# Reading a minibinder interface on a plant SHSP domain

A tryptophan sits in a loop of the target, between a proline and a glycine, offering a broad aromatic ring and a hydrogen-bond donor. The target is an SHSP domain-containing protein from the flowering plants (Mesangiospermae), and its partner here is a helical minibinder of 86 residues.

Target sequence: FREDSMVIDVGEPADWVKINVRQTKECFEIYALVPGLLREEVHVQSDPAGRLVITGDPDQPDNPWGITAFKKVINLPLRIDPHQTSAVVTLHGQLFVRAPFGHPDM

Starting binder: SPALRRVLVELAKALARSGLSPEDAEIFFQVLAIDAERFFERAARMSPAQVRETLRRIEALGRRRYRGSRAKRRVYLEFVKLMRRQ

A model of the two together, with the target as the first chain:
């Protein structure tokens, strides 16, 4: 798994969001624990340069778990294909992102 | 912390009897363990009245969020009960 140095908080730190990045032969796999958020409260954006952005936007601003809005930028070391990138939030707390490698000469 | 450890042990037991698949139970355990850790860290800086109100709001949140899953709602409410006992 990659180290936290590729993961940057924009704004307030969100240390409760646990992110693990795995590189396979064909893709990056990003596992993020996003406690207390529903699927519609989590958003993923990416670009071909390997920048992956995960945002959490809780519906209630005074969440009793202390869950606040967060923005995590993950700087992946290789190009990716955003059109093939997929994200799913399972069971109210795990986000899985699969980001296939892009073509460096395209 | 001993309180966090006791809560997590009992949470694992509740999940084992919940009827959730092993995969679903594992993910739910991991998510709730983070919540428990954050709760105890925050609670150390709260008055007893603030802790009681926070736990009331945590319970209400779970009743809304898990309306669609009796198994998850039962586990969550047991989890809140365990935290109250600490």
């Amino acid at each position: 798994f990659r180290e936290d140095s590729m993961v940057i908080d924009v704004g307030e730190p969100a240390d409760w969001v646990k992110i693990n990045v795995r590189q396979t032969k064909e893709c990056f796999e990003i596992y993020a624990l996003v406690p207390g958020l529903l699927r519609e409260e989590v958003h993923v954006q990416s670009d071909p340069a390997g920048r992956l952005v995960i945002t959490g936007d809780p519906d209630q601003p005074d969440n009793p778990w202390g869950i606040t809005a967060f923005k995590k930028v993950i700087n992946l070391p290789l190009r990716i294909d955003p059109h093939q990138t997929s994200a799913v939030v399972t069971l109210h707390g795990q986000l899985f992102v699969r980001a296939p490698f892009g073509h460096p000469d395209m | 912390s001993p309180a966090l450890r006791r809560v997590l042990v009992e949470l694992a037991k509740a999940l084992a009897r919940s009827g959730l698949s092993p995969e679903d139970a594992e993910i739910f355990f991991q998510v709730l363990a983070i919540d428990a850790e954050r709760f105890f860290e925050r609670a150390a800086r709260m008055s007893p009245a603030q802790v009681r109100e926070t736990l009331r709001r945590i319970e209400a949140l779970g009743r809304r969020r898990y309306r669609g899953s009796r198994a998850k709602r039962r586990v969550y409410l047991e989890f809140v009960k365990l935290m109250r006992r600490q």

All structures and binding effects described here are predicted by computation, and none is measured in a laboratory.

That tryptophan is the target's Trp65, and binder helices 2, 3 and 4 gather around it. Every swap changes the binder. Each design is compared with the template, meaning the best binder so far.

## L61E

With L61E in helix 3, predicted affinity falls sharply. The binder's Leu61 rests against the target's Pro64, a pairing of nonpolar surfaces. A charged group may be costly in this setting, but the variant has no reliable modelled arrangement in which to check that.

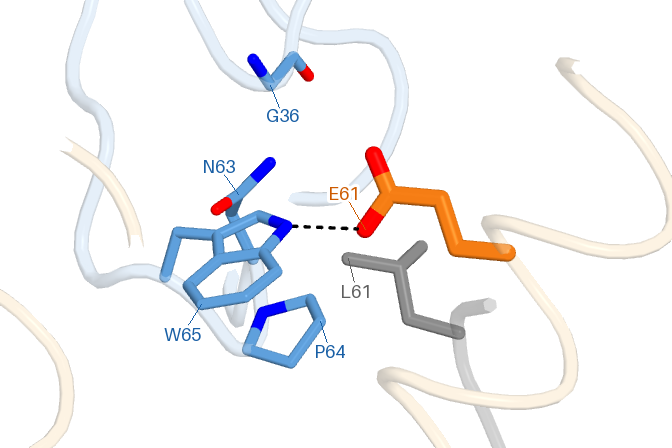
L61E near the target's Pro64 and Trp65, with the old side chain gray, the new one orange and target residues blue. These views use one predicted model apiece and draw its polar contacts as dashes; the text follows the consensus of the predictions, so the two can differ.

## L61N

The predicted effect of L61N is negative. Asparagine is close to leucine in size but polar, so it plausibly makes a poorer partner for the ring of target Pro64. Its own contacts are uncertain.

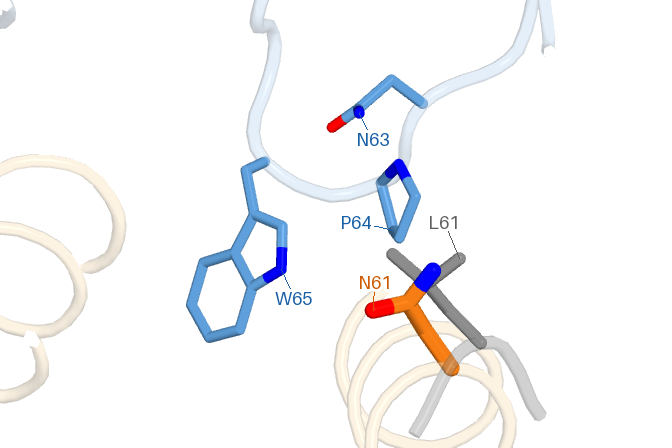
L61N beside the target's Asn63, Pro64 and Trp65.

## I58E

I58E, also in helix 3, lowers predicted affinity. The binder's Ile58 touches both Pro64 and Trp65 of the target. Glutamate cannot be placed with confidence, but a carboxylate between these rings would probably lose water without gaining a compensating partner.

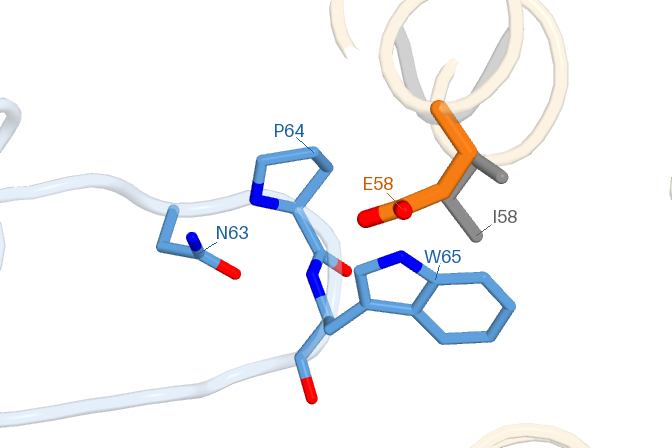
I58E laid onto the template's pose, near the target's Pro64 and Trp65.

## A36T+F39I

For A36T+F39I in helix 2, the predicted effect is strongly negative. The binder's Ala36 only grazes target Trp65, while Phe39 lies against it. Both replacements branch at the beta carbon, which helices tend to disfavor. With no dependable model of the complex, their shares of the loss remain unknown.

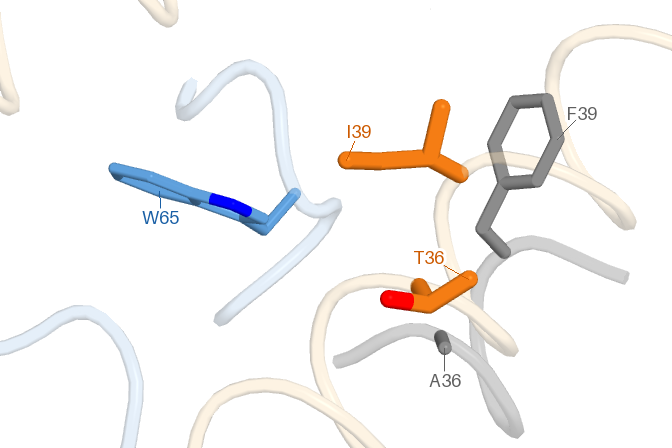
A36T+F39I with the target's Trp65.

## R57M+R65Q

Predicted affinity falls with R57M+R65Q in helix 3. The binder's Arg57 forms a salt bridge with target Asp62, hydrogen-bonds to its backbone and touches Pro64. The binder's Arg65 meets target Leu38. The new contacts are unresolved; methionine cannot make Arg57's polar bonds, though the shorter glutamine could also matter.

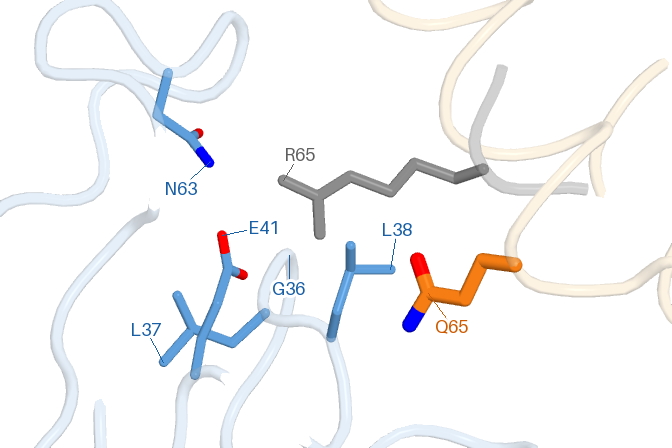
R65Q near the target's Gly36, Leu37, Leu38 and Glu41.

## L61F+R65I

L61F+R65I also has a negative predicted effect. These swaps replace the binder side chains that meet target Pro64 and Leu38, and the resulting placement is unreliable. Both newcomers are hydrophobic, so nonpolar character alone seems insufficient here.

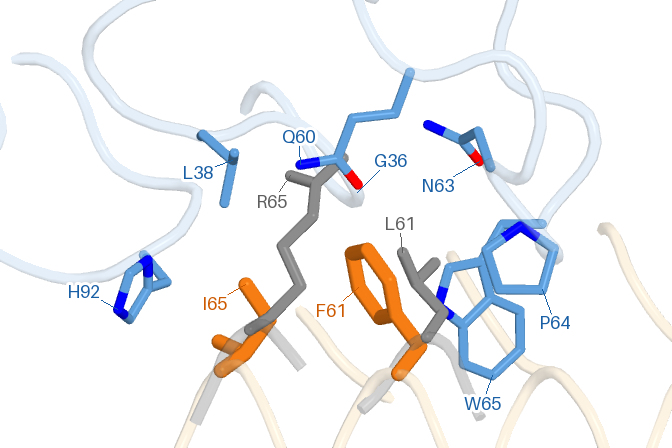
L61F+R65I near the target's Leu38, Pro64 and Trp65.

## R38E+M83K

R38E+M83K brings a steep fall in predicted affinity. In binder helix 2, Arg38 lies along target Trp16 and hydrogen-bonds to the Gly66 backbone. In helix 4, Met83 touches target Trp65. Reversing one charge or adding another beside a tryptophan could each be harmful, and no trustworthy arrangement emerges to distinguish them.

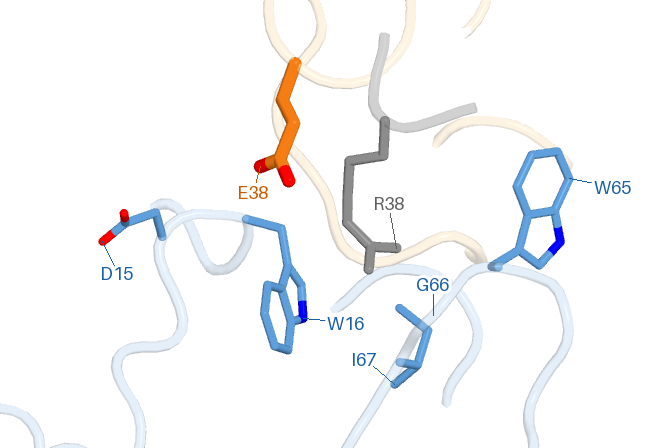
R38E laid onto the template's pose, near the target's Trp16 and Gly66.

## V31S

With V31S in helix 2, the predicted effect is large and negative. The binder's Val31 fits against target Pro35 and Gly93. Serine's position is uncertain, but being smaller and polar, it probably leaves this patch poorly covered.

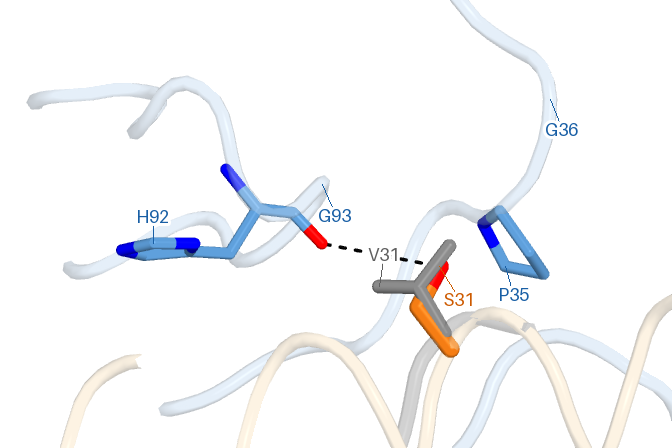
V31S beside the target's Pro35, His92 and Gly93.

## I27L

Predicted affinity falls with I27L in helix 2. The binder's Ile27 leans on Gln94, in a strand of the target. Leucine has the same atoms with the branch moved outward, which suggests that shape matters, although the variant gives no reliable contacts to confirm it.

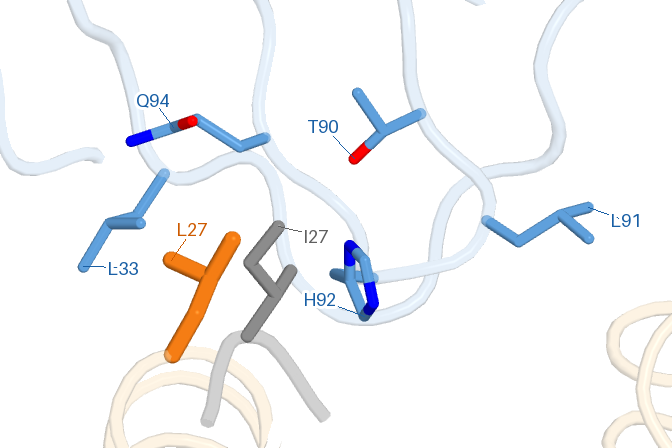
I27L near the target's Leu33, His92 and Gln94.

## R38F+F39E

The predicted effect of R38F+F39E in helix 2 is strongly negative. Phenylalanine cannot reproduce the hydrogen bond from the binder's Arg38 side chain to target Gly66, and glutamate puts a charge where Phe39 meets target Trp65. Either could explain the loss, since the new geometry is in doubt. The starting binder remains the template.

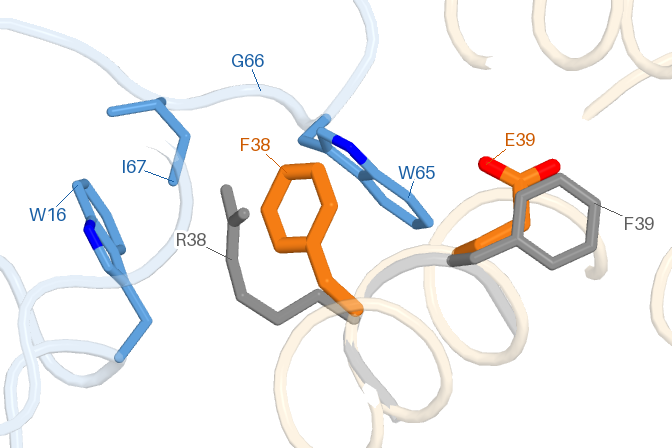
R38F+F39E laid onto the template's pose, near the target's Trp16, Trp65 and Gly66.

## D35L

With D35L in helix 2, predicted affinity rises sharply. The binder's Asp35 touches target Trp65; leucine keeps that contact and also reaches target Pro35. The likely benefit is that a hydrocarbon now bridges two rings where a charge previously sat. The gain comes even though binder Arg42 loses its hydrogen bond to the backbone of target Pro64. This design becomes the template.

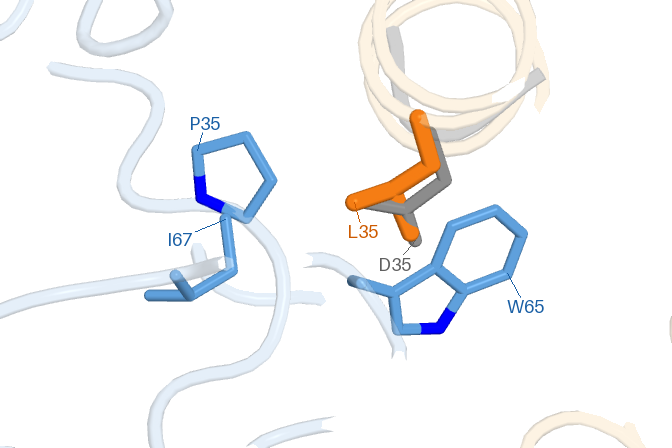
D35L with the target's Pro35, Trp65 and Ile67.

## F39I

F39I on its own lowers predicted affinity. Isoleucine still touches target Trp65, as phenylalanine does, but the surroundings shift. The binder's Phe79 and Met83 lose contact with that tryptophan, and Arg38 loses a hydrogen bond to its backbone. New contacts from binder Leu61 to target Trp65 and binder Lys72 to target Leu91 apparently do not compensate. The larger, flat ring may help organize its neighbors.

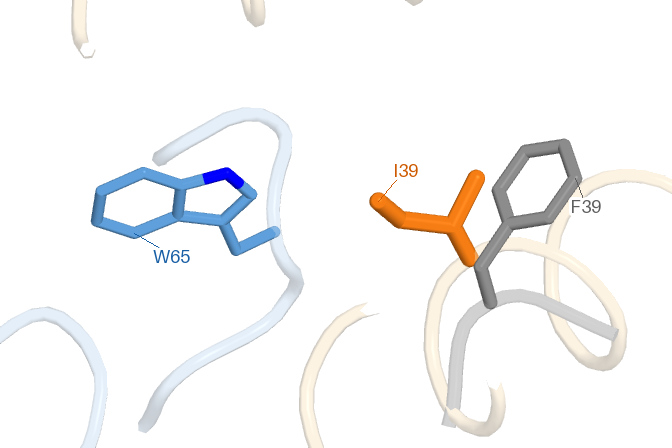
F39I beside the target's Trp65.

## V31I+R38W

For V31I+R38W in helix 2, the predicted effect is negative. Binder position 31 keeps target Pro35 but trades His92 for Leu33. At binder position 38, tryptophan retains the Trp16 contact and hydrogen bonds to the target's Trp65 and Gly66 backbone, while losing close packing with Gly66.

Elsewhere, binder Arg42 gains backbone hydrogen bonds to target Pro64 and Trp65, and binder Asp24 leaves target His92. These mixed changes do not clearly explain the result.

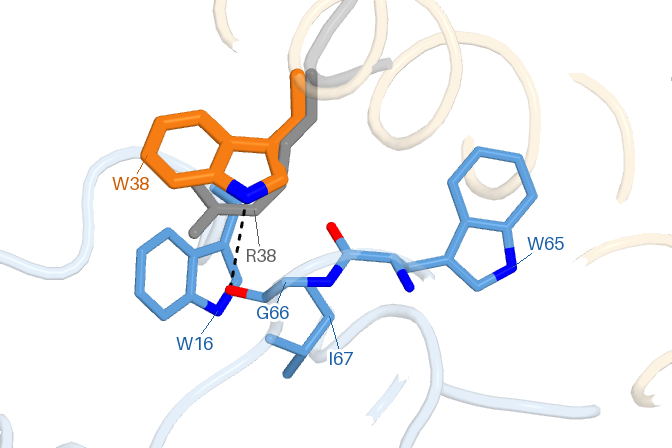
R38W near the target's Trp16, Trp65 and Gly66.

## I58M

Predicted affinity rises with I58M in helix 3. Methionine touches target Pro64 and Trp65, just as isoleucine does. Its flexible, unbranched chain may fit the rings better while staying nonpolar, unlike the glutamate tried here earlier.

The binder's Arg42 regains its hydrogen bond to target Pro64, Thr54 reaches the same proline, and Leu61 meets target Trp65. In exchange, binder Phe39 and the Arg38 hydrogen bond to the Trp65 backbone drop out, as does Arg57's salt bridge to target Asp62. The template now carries D35L+I58M.

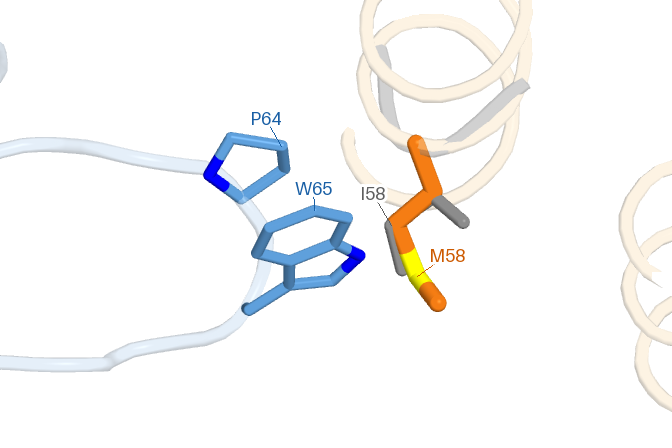
I58M with the target's Pro64 and Trp65.

## L61E+K72L

The predicted effect of L61E+K72L is positive. In binder helix 3, Glu61 gives up leucine's contact with target Pro64 but stays against Trp65. In helix 4, Leu72 loses lysine's hydrogen bond to target His92 and instead touches both His92 and Leu91.

The binder's Tyr66 also reaches target Leu91, and Arg57 recovers its salt bridge. Meanwhile, binder Ile34 leaves target Lys18, and binder Tyr76 loses its packing against Trp65.

L61E alone is strongly unfavorable in the starting binder's prediction. Better nonpolar coverage of target Leu91 may outweigh that cost, or the earlier swaps may have made glutamate easier to accommodate. Neither swap is tested alone in this background, and both enter the template.

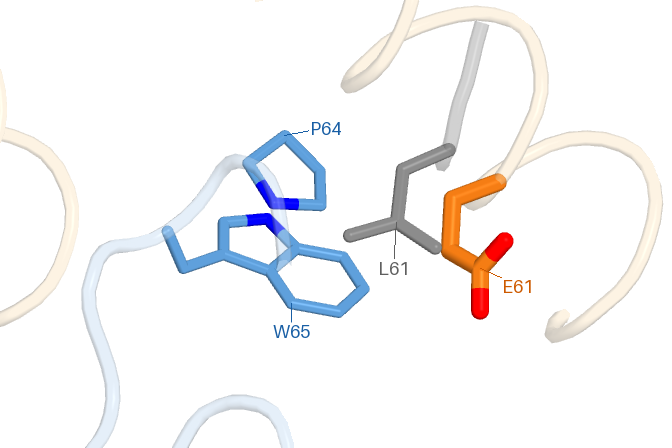
L61E beside the target's Pro64 and Trp65.

## I27Q+L72M

With I27Q+L72M, predicted affinity falls. The binder's Gln27 keeps isoleucine's contacts with target His92 and Gln94 and adds hydrogen bonds to both, while binder Asp24 loses its hydrogen bond to His92. Met72 meets target Leu91 and His92, as leucine does. The new bonds may only replace bonds to water, or methionine may fit less well; the pair cannot separate these explanations.

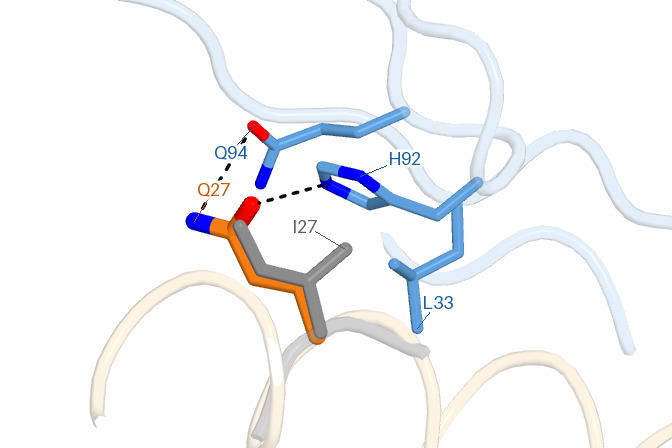
I27Q near the target's Leu33, His92 and Gln94.

## What this target wants

The best design overall is D35L+I58M+L61E+K72L. Its predicted affinity is far above that of the start, and its interface is modelled with confidence.

Final binder: SPALRRVLVELAKALARSGLSPEDAEIFFQVLAILAERFFERAARMSPAQVRETLRRMEAEGRRRYRGSRALRRVYLEFVKLMRRQ

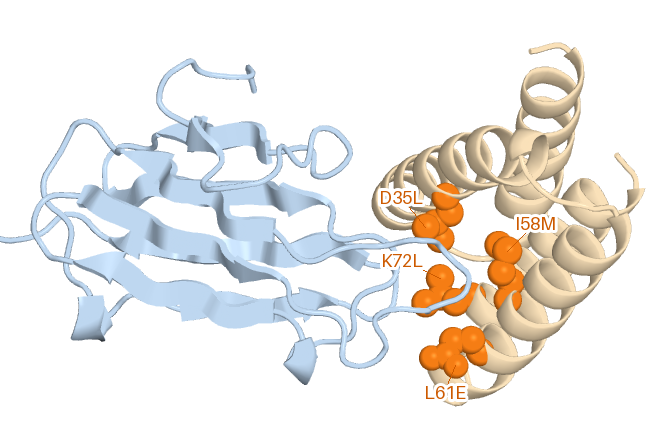
The whole final complex, with the target pale blue, the binder pale orange and side chains that differ from the start as orange spheres.

The predictions favor well-fitted nonpolar side chains around the target's Pro35, Pro64 and Trp65. The clearest evidence comes from single swaps in the binder: leucine over aspartate at 35, methionine over isoleucine at 58, and valine over serine at 31. They also favor keeping binder Ile27 and Phe39, although Phe39 no longer contacts the target directly in the final model.

Polar contacts surround this core. Binder Arg38, Arg42, Arg57 and Arg65 hydrogen-bond to the backbone of target Gly66, Pro64, Asp62 and Gly36, respectively, and Arg57 adds a salt bridge. Binder Tyr76 hydrogen-bonds to target Trp65, and Asp24 to His92. Every design that replaces Arg38, Arg57 or Arg65 is predicted to bind more weakly, though always with a second swap present. Binder Leu72, against target Leu91 and His92, is supported only together with Glu61.

The predictions argue against a charge at binder position 35 or 58, a small polar residue at 31, and the assumption that one hydrophobic shape can stand in for another. Position 61 depends on its company, so any swap there needs judging in the binder that will carry it.